# Fitting a minibinder to a basic, loop-rich site on dihydrofolate reductase

How does a small helical protein hold on to a surface that is part grease, part charge and part bare backbone? That was the problem posed by this site on dihydrofolate reductase from Rhodoblastus. Nonpolar side chains lay among lysines and arginines, and much of the surface was loop, whose peptide groups need new partners when water is pushed away.

We followed a 65-residue minibinder through a series of mutants, each built on and compared with the best design up to that point, which I'll call the template. Every structure and every effect on binding came from computed models of the complex, and none was measured.

The target sequence: MNGVPSDLPITIVAAVARNGALGFRNAIPWRAPSDLKRFKEITWGRPLIMGRKTFESIGKPLPGRETVVVTRDPNFFGGEPPARAHLAGDFESAVALANDIGRSLHCAEIIVAGGAAFFRRALPLARFLRLTRVDCEPQADVFFPDVDWRQWTELRRETPPRGEKDEADLEYVDYRRV

The starting binder: NDGLTPEFIKETRAYFEKLLSGYKDFAAKNPDQKLDRRAYQDRVLQFMYLNAPELADQFFDRLFQ

The two are predicted to dock like this:
Amino acid sequence: MNGVPSDLPITIVAAVARNGALGFRNAIPWRAPSDLKRFKEITWGRPLIMGRKTFESIGKPLPGRETVVVTRDPNFFGGEPPARAHLAGDFESAVALANDIGRSLHCAEIIVAGGAAFFRRALPLARFLRLTRVDCEPQADVFFPDVDWRQWTELRRETPPRGEKDEADLEYVDYRRV
Amino acid sequence: NDGLTPEFIKETRAYFEKLLSGYKDFAAKNPDQKLDRRAYQDRVLQFMYLNAPELADQFFDRLFQ
Repeated sequence: MNGVPSDLPITIVAAVARNGALGFRNAIPWRAPSDLKRFKEITWGRPLIMGRKTFESIGKPLPGRETVVVTRDPNFFGGEPPARAHLAGDFESAVALANDIGRSLHCAEIIVAGGAAFFRRALPLARFLRLTRVDCEPQADVFFPDVDWRQWTELRRETPPRGEKDEADLEYVDYRRV
Repeated sequence: NDGLTPEFIKETRAYFEKLLSGYKDFAAKNPDQKLDRRAYQDRVLQFMYLNAPELADQFFDRLFQ
């Protein structure tokens, strides 16, 4: 640590239903385009860390972001990664790579965008949580990890008007580690 | 945050048309698979909105019509 610049803070960005749901059958189990628009806005210009299954559900590297995909399969991309995509063999390597990218881009943070396993790995290290609370209780097979809320202070909360195409009401809540 | 290039928009629109066509084909071949059709629609919607949400708005009704 001596003489090495501090790592960028880690922010978890996630949408979570009332029952803790994140996913069902490799898809988000609610229909809320407003949250997907917000996700683009709050992640723009930042390095993203995500697992293989989360990346597969997106289909290709997101524009305006640098994406680090965590997988043990070194051939995941079948050759050279596409533009704005990077590969890391484990979470620690992904954080290191995202830090290098974020410093090169002069970012204030690196983002962990899922799935559940990587939210669980990131929670002990994260400085910020940016959650969308989705007012529904869908059938799900993937859930957000338990959070010890004594370790977190709410920074802001916003209840946007329900979007015309949304199937659920949303609430945006940002937290910082105490 | 405002400016997607004209080339990106053109390529993305073409890809969104492919996704919509793929869903329509799947739905025609699987008329009794209601849950699978809904899951397919949701995956296409997520892809569209995560990549280009303003463009995705133009496809929303077509995906669910």

## R43→W

We began in the binder's second helix, where R43 lightly brushed the target loop at R25, N26 and A27. After R43→W, predicted binding was worse than that of the template, which we kept. The mutant could not be placed reliably on the target, so I can only suggest that a rigid indole suited this polar loop poorly.

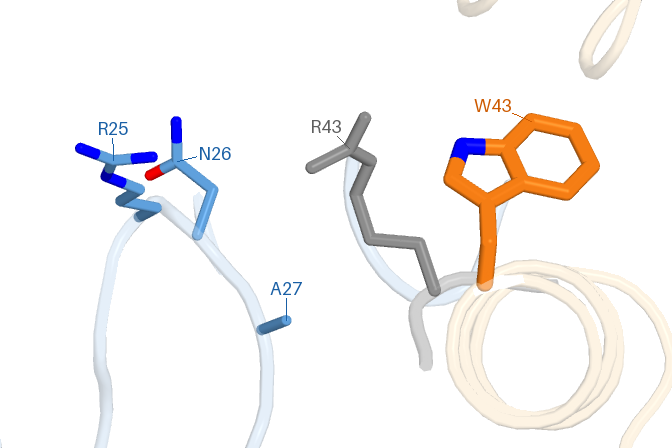
R43→W laid onto the template's pose, with the old side chain in gray, the new one in orange and target residues R25, N26 and A27 in blue. Dashes in these pictures mark polar contacts in a single prediction; only those that persist from model to model count as bonds in the text.

## N1→W

At the binder's amino terminus, N1 grazed the target's W44. Next to the template, the N1→W mutant was predicted to bind about equally well, and it was set aside. The tryptophan found no lasting partner, as one might expect at a loose chain end.

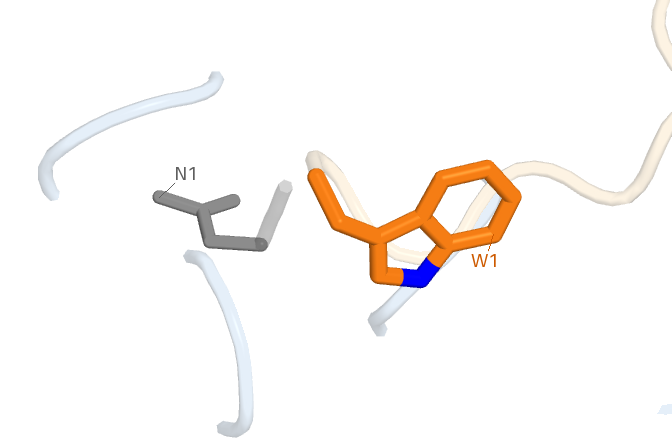
N1→W, with the old binder laid onto the new pose and no target residue near enough to draw.

## F64→M

Near the other end, in helix 3, F64 rested against the target's R31. As far as predicted binding went, F64→M was highly beneficial, and this mutant became the template. Methionine kept that contact, while binder L4 picked up target W44. A flexible chain may have followed the arginine more easily than a ring, though the contacts hardly explained so large a gain.

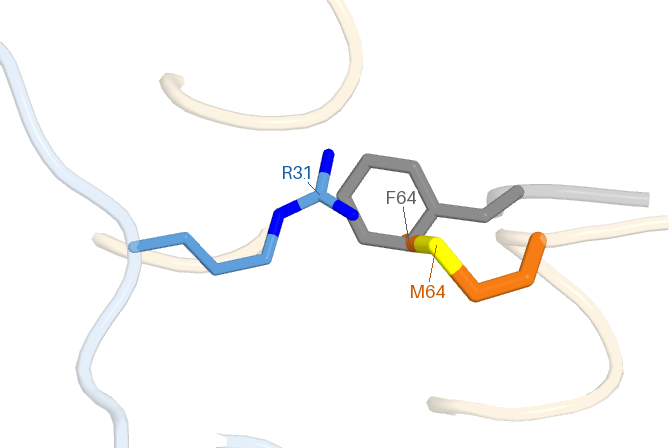
F64→M beside the target's R31.

## Q46→K

Back in helix 2, Q46 lay against the target's I28. The computed verdict on Q46→K was sharply reduced binding, so glutamine stayed. No dependable model of the complex emerged. The likely trouble was the added positive charge, costly both to bury beside an isoleucine and to bring into an already basic site.

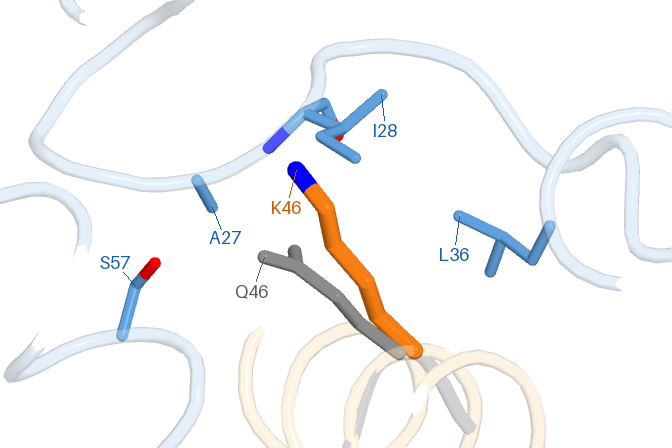
Q46→K laid onto the template's pose, among target residues A27, I28, L36 and S57.

## D42→N

One turn away, binder D42 formed a salt bridge with the target's R31. The D42→N change was predicted to help binding, and it was carried forward.

Asparagine still leaned on R31 and now hydrogen-bonded to the backbone of target I28. Nearby, binder L35 and D36 engaged target R25, and binder R38 bonded to the backbone of target P29. An amide can donate a hydrogen bond where a carboxylate cannot, and here that was probably worth more than the ion pair.

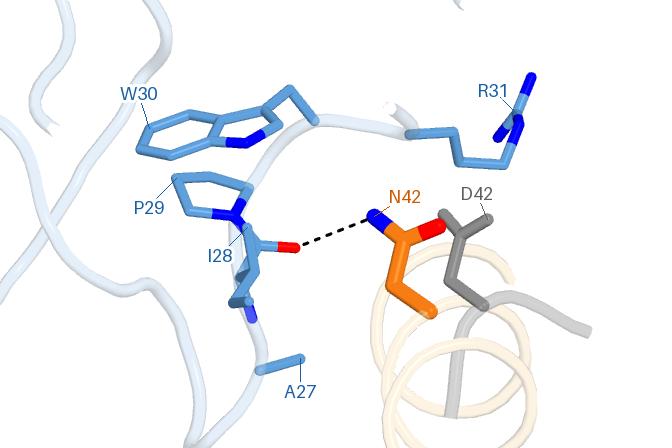
D42→N against the target loop from A27 to R31.

## R43→L

In this template, binder R43 hydrogen-bonded to the backbone of target R25 and lay along N26 and A27. Carrying R43→L, the design was expected to be a far weaker binder than the template, and we retained arginine. The models settled on no trustworthy arrangement. Leucine and tryptophan had now both fallen short, which suggested that the loop needed arginine's long, flexible reach and polar tip.

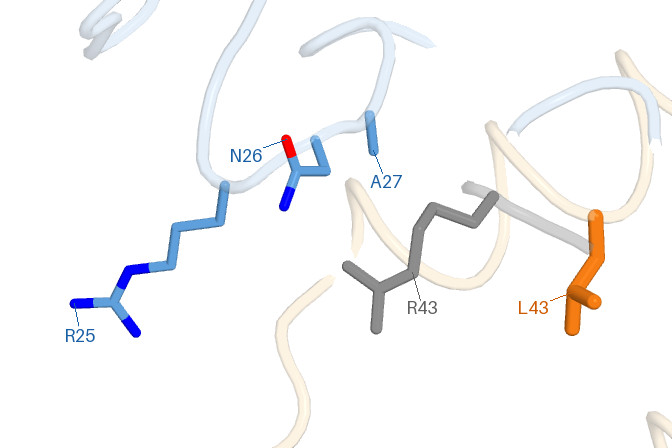
R43→L laid onto the template's pose, beside target residues R25, N26 and A27.

## Y49→W

Farther along helix 2, Y49 nestled against the target's P33, L36 and K37. Modelled binding after Y49→W was much worse than that of the template, so tyrosine remained.

Tryptophan still met P33 and L36 but exchanged K37 for K165. Elsewhere, binder N42 and N51 stopped resting on target R31 and K60, respectively, and binder Q46 lost a hydrogen bond to target S57. Perhaps the larger ring had nudged the whole helix out of place.

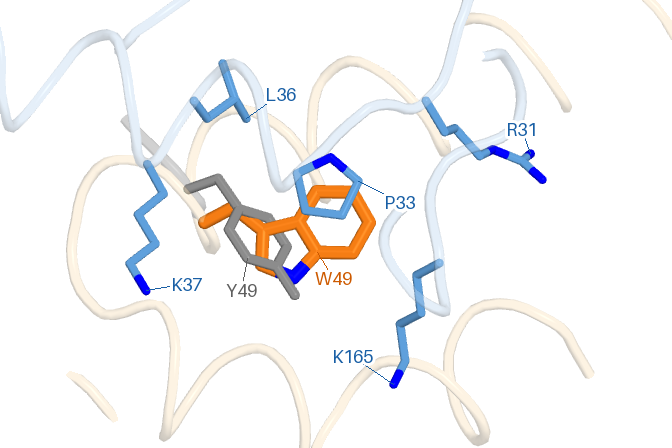
Y49→W with target residues R31, P33, L36, K37 and K165.

## F8→W/E54→S

This mutant combined two substitutions. F8, in helix 1, skimmed the target's K60 and P63, while E54, in helix 3, paired with the target's K40. The F8→W/E54→S mutant bound about as well as the template in the models, and neither substitution was kept.

W8 settled on P63, and S54 had no consistent contact. Either both changes mattered little, or a gain offset a loss; the pair could not tell us which.

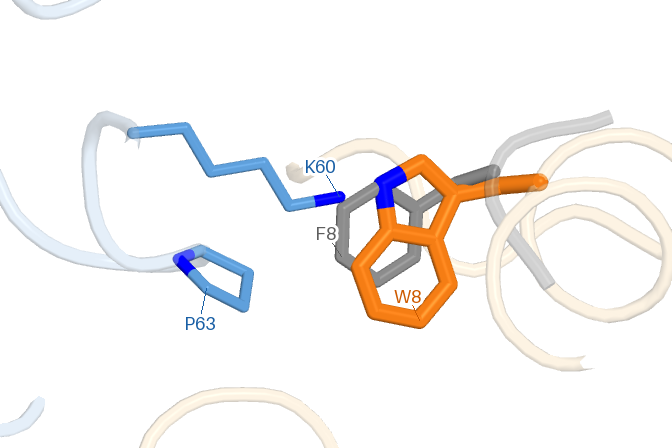
The F8→W substitution near the target's K60 and P63.

## F8→E/F47→A

Binder F8, at the fringe of target K60 and P63, was next replaced along with F47, which covered target I58 and G59 from helix 2. For predicted binding, F8→E/F47→A was beneficial, and both substitutions entered the template.

E8 formed a salt bridge with target R84, and A47 still touched I58. Binder Y15 gained a hydrogen bond to the I58 backbone, and binder D2 engaged target K40. Removing bulk may have let the helices seat differently, but neither substitution could take the credit alone.

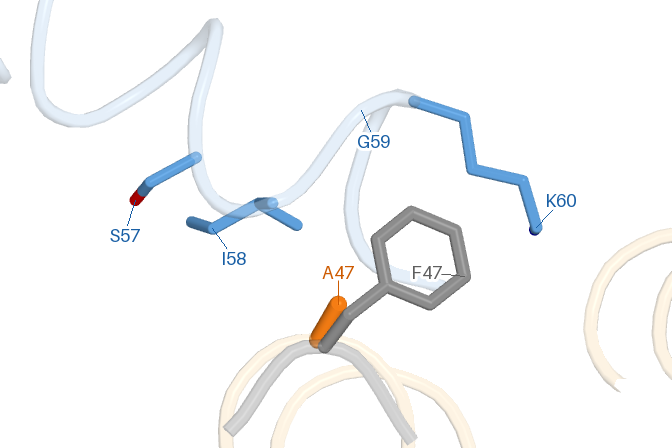
The F47→A substitution beside target residues S57, I58, G59 and K60.

## L45→K

In the middle of helix 2, L45 pressed against the target's R31 and P33. The verdict on L45→K was a steep drop in predicted binding, and the template stood. There was no reliable complex to inspect. Presumably lysine both spoiled a nonpolar contact and brought a positive charge up against the arginine.

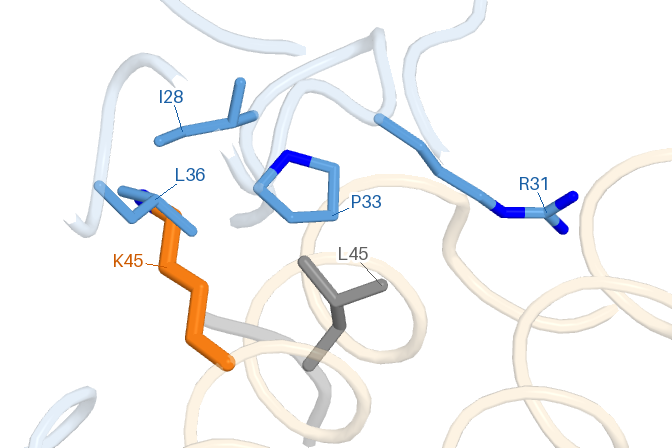
L45→K laid onto the template's pose, with target residues I28, R31, P33 and L36.

## N51→L

At the end of helix 2, N51 hydrogen-bonded to the target's K60 and to the backbone of I58. The N51→L change helped binding in the models and gave us a new template.

Leucine surrendered those bonds and instead lay against target I58, K60 and L62. Hydrogen bonds at a surface compete with water, so a side chain that covered more of this loop may well have been the better bargain.

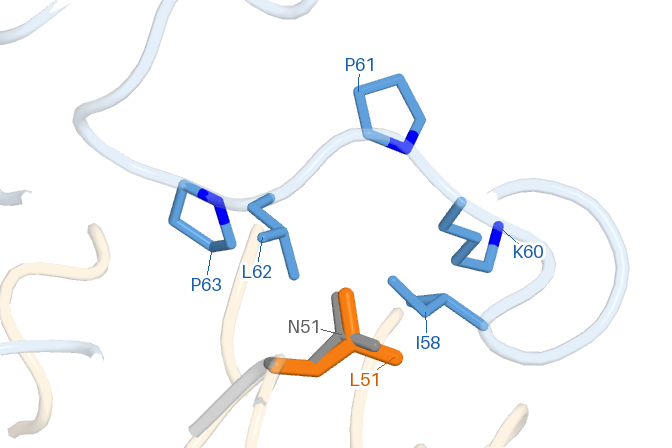
N51→L among target residues I58, K60, P61, L62 and P63.

## Q46→E

We returned to binder Q46, still in contact with target I28. With Q46→E, the binder was expected to be no different from the template, which kept its glutamine. Glutamate touched I28 just as before. Notice the contrast with lysine: the position accepted a negative charge, so the sign of the charge was probably what had mattered.

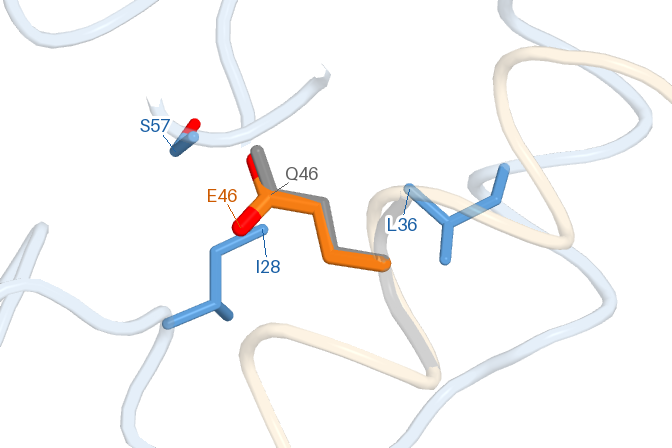
Q46→E with the target's I28, L36 and S57.

## E8→D

In helix 1, E8 held its salt bridge to the target's R84. After E8→D, computed binding was on par with that of the template, and glutamate stayed. Aspartate, shorter by one methylene, made no persistent contact. The bridge therefore seemed dispensable, hinting that the earlier double mutant had owed its gain to something else, perhaps the removal of one or both rings.

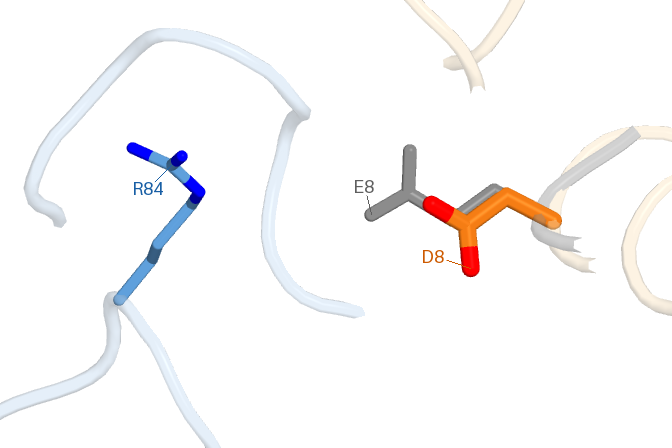
E8→D near the target's R84.

## L51→H

Binder L51 sat against target I58, K60 and L62. Set beside the template, the L51→H mutant was predicted to bind equally well, and it was not adopted. Histidine hydrogen-bonded to the backbones of I58 and K60 while touching K60, L62 and P63. Apparently a polar ring could match leucine if it also spread along the loop.

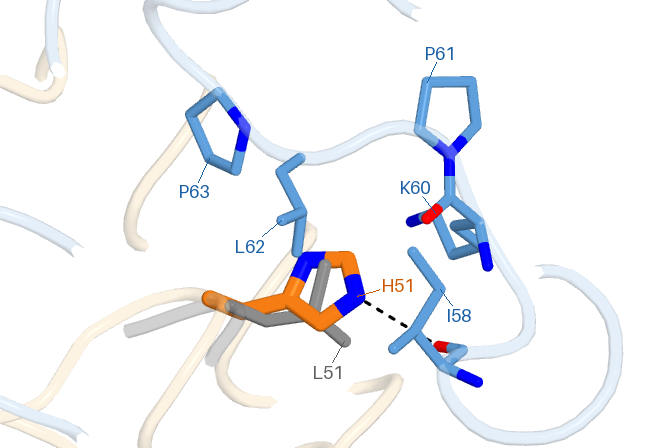
L51→H alongside target I58 and the loop from K60 to P63.

## L51→M

The same leucine, with the same target neighbors, was then exchanged for methionine. In terms of modelled binding, L51→M was neutral, leaving the template as it was. Methionine contacted target I58, K60 and P63. Leucine, histidine and methionine all reached L62 or P63, which asparagine had not, and that reach plausibly explained their similar showing.

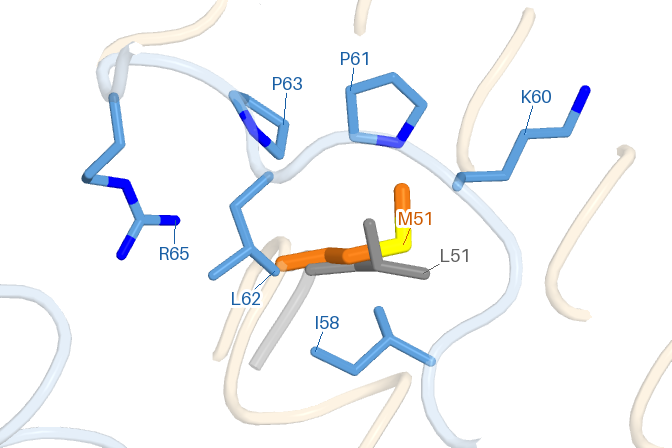
L51→M with target I58, the K60 to P63 loop and R65.

## D57→E

On helix 3, D57 made an ion pair with the target's K37. The prediction for D57→E was unchanged binding, so aspartate remained. The longer glutamate bridged to both K37 and K165 of the target. An extra salt bridge to a mobile lysine may barely repay the cost of holding it still and shedding water.

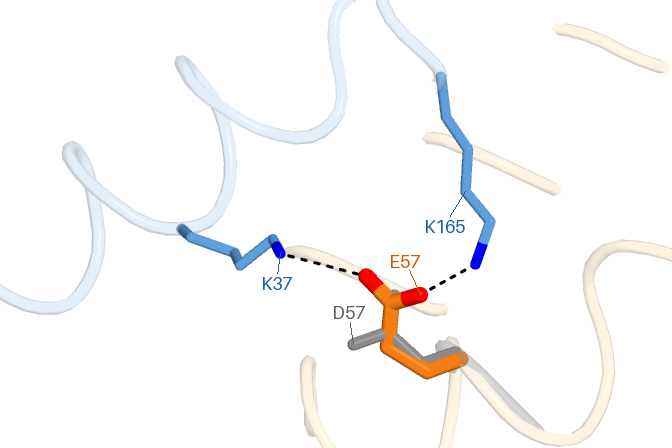
D57→E with the target's K37 and K165.

## N42→A/Y49→V

Here two positions in helix 2 changed together. N42 hydrogen-bonded to target R31 and the I28 backbone, and Y49 covered target P33, L36 and K37. The N42→A/Y49→V change hurt predicted binding and was dropped.

Alanine made only glancing contact with target A27 and I28, while valine kept P33 and L36 but missed K37. Binder Q41 also lost its bond to target R31, and binder R38 its bridge to target E167. Either shortened side chain, or both, could have been responsible.

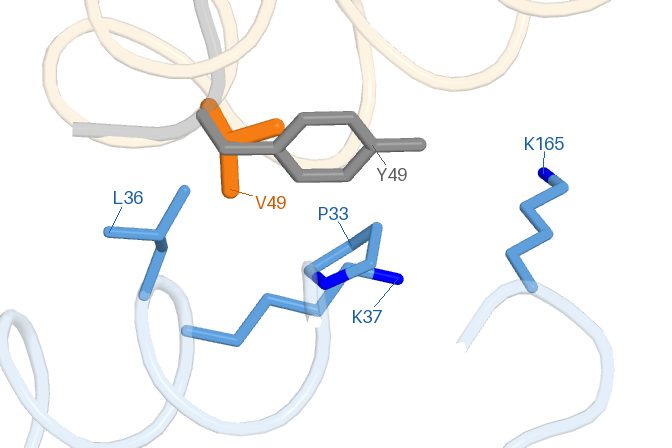
The Y49→V substitution with target residues P33, L36, K37 and K165.

## Q46→Y

Binder Q46, resting on target I28, was also replaced with an aromatic residue. Carrying Q46→Y, the design was predicted to bind much like the template, and glutamine was retained. Tyrosine touched both I28 and target L36, while binder Y15 slipped off target G59. There seemed to be room for a ring, but no net reward for it.

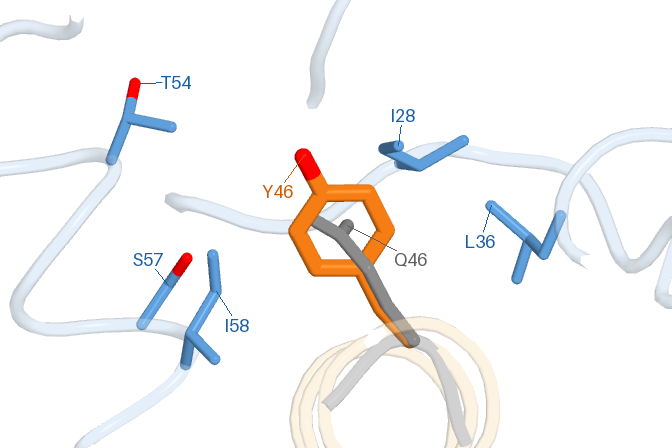
Q46→Y among target residues I28, L36, T54, S57 and I58.

## What this target asked of a binder

The best design overall carried F8→E/D42→N/F47→A/N51→L/F64→M. Its interface was modelled with confidence, and its predicted binding was far better than that of the starting binder.

Its sequence: NDGLTPEEIKETRAYFEKLLSGYKDFAAKNPDQKLDRRAYQNRVLQAMYLLAPELADQFFDRLMQ

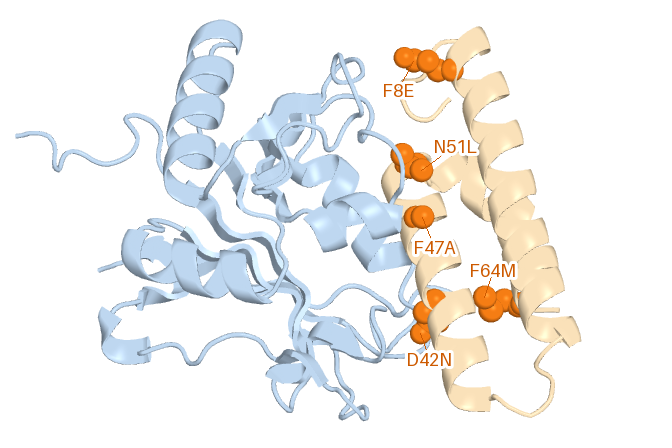
The whole final complex, with the target in pale blue, the binder in pale orange and the side chains that differ from the start as orange spheres.

So what should you take away? Binder helix 2 carried most of the interface. Facing the target loop from R25 to R31, the predictions favored side chains able to donate hydrogen bonds to backbone: asparagine at 42 and arginine at 43. They favored leucine at 45, against target R31, and tyrosine at 49, across target P33, L36 and K37. Binder L50, never varied, covered target L36, F39 and I58.

At binder position 51, the models preferred a side chain that extended along the target loop beyond K60, whether leucine, histidine or methionine. At 64, they strongly preferred methionine to phenylalanine. Alanine at 47 was favored together with an acidic residue at 8, though it was never tested alone. Position 46 accepted glutamine, glutamate or tyrosine, and gaining or losing an outlying salt bridge made little apparent difference.

The predictions argued against lysine at 45 or 46, a hydrophobic replacement at 43, a larger ring at 49, and trimming 42 and 49 together. They favored a helix that bonded to the target's exposed backbone, covered its nonpolar patches without crowding them, and kept added positive charge out of the center.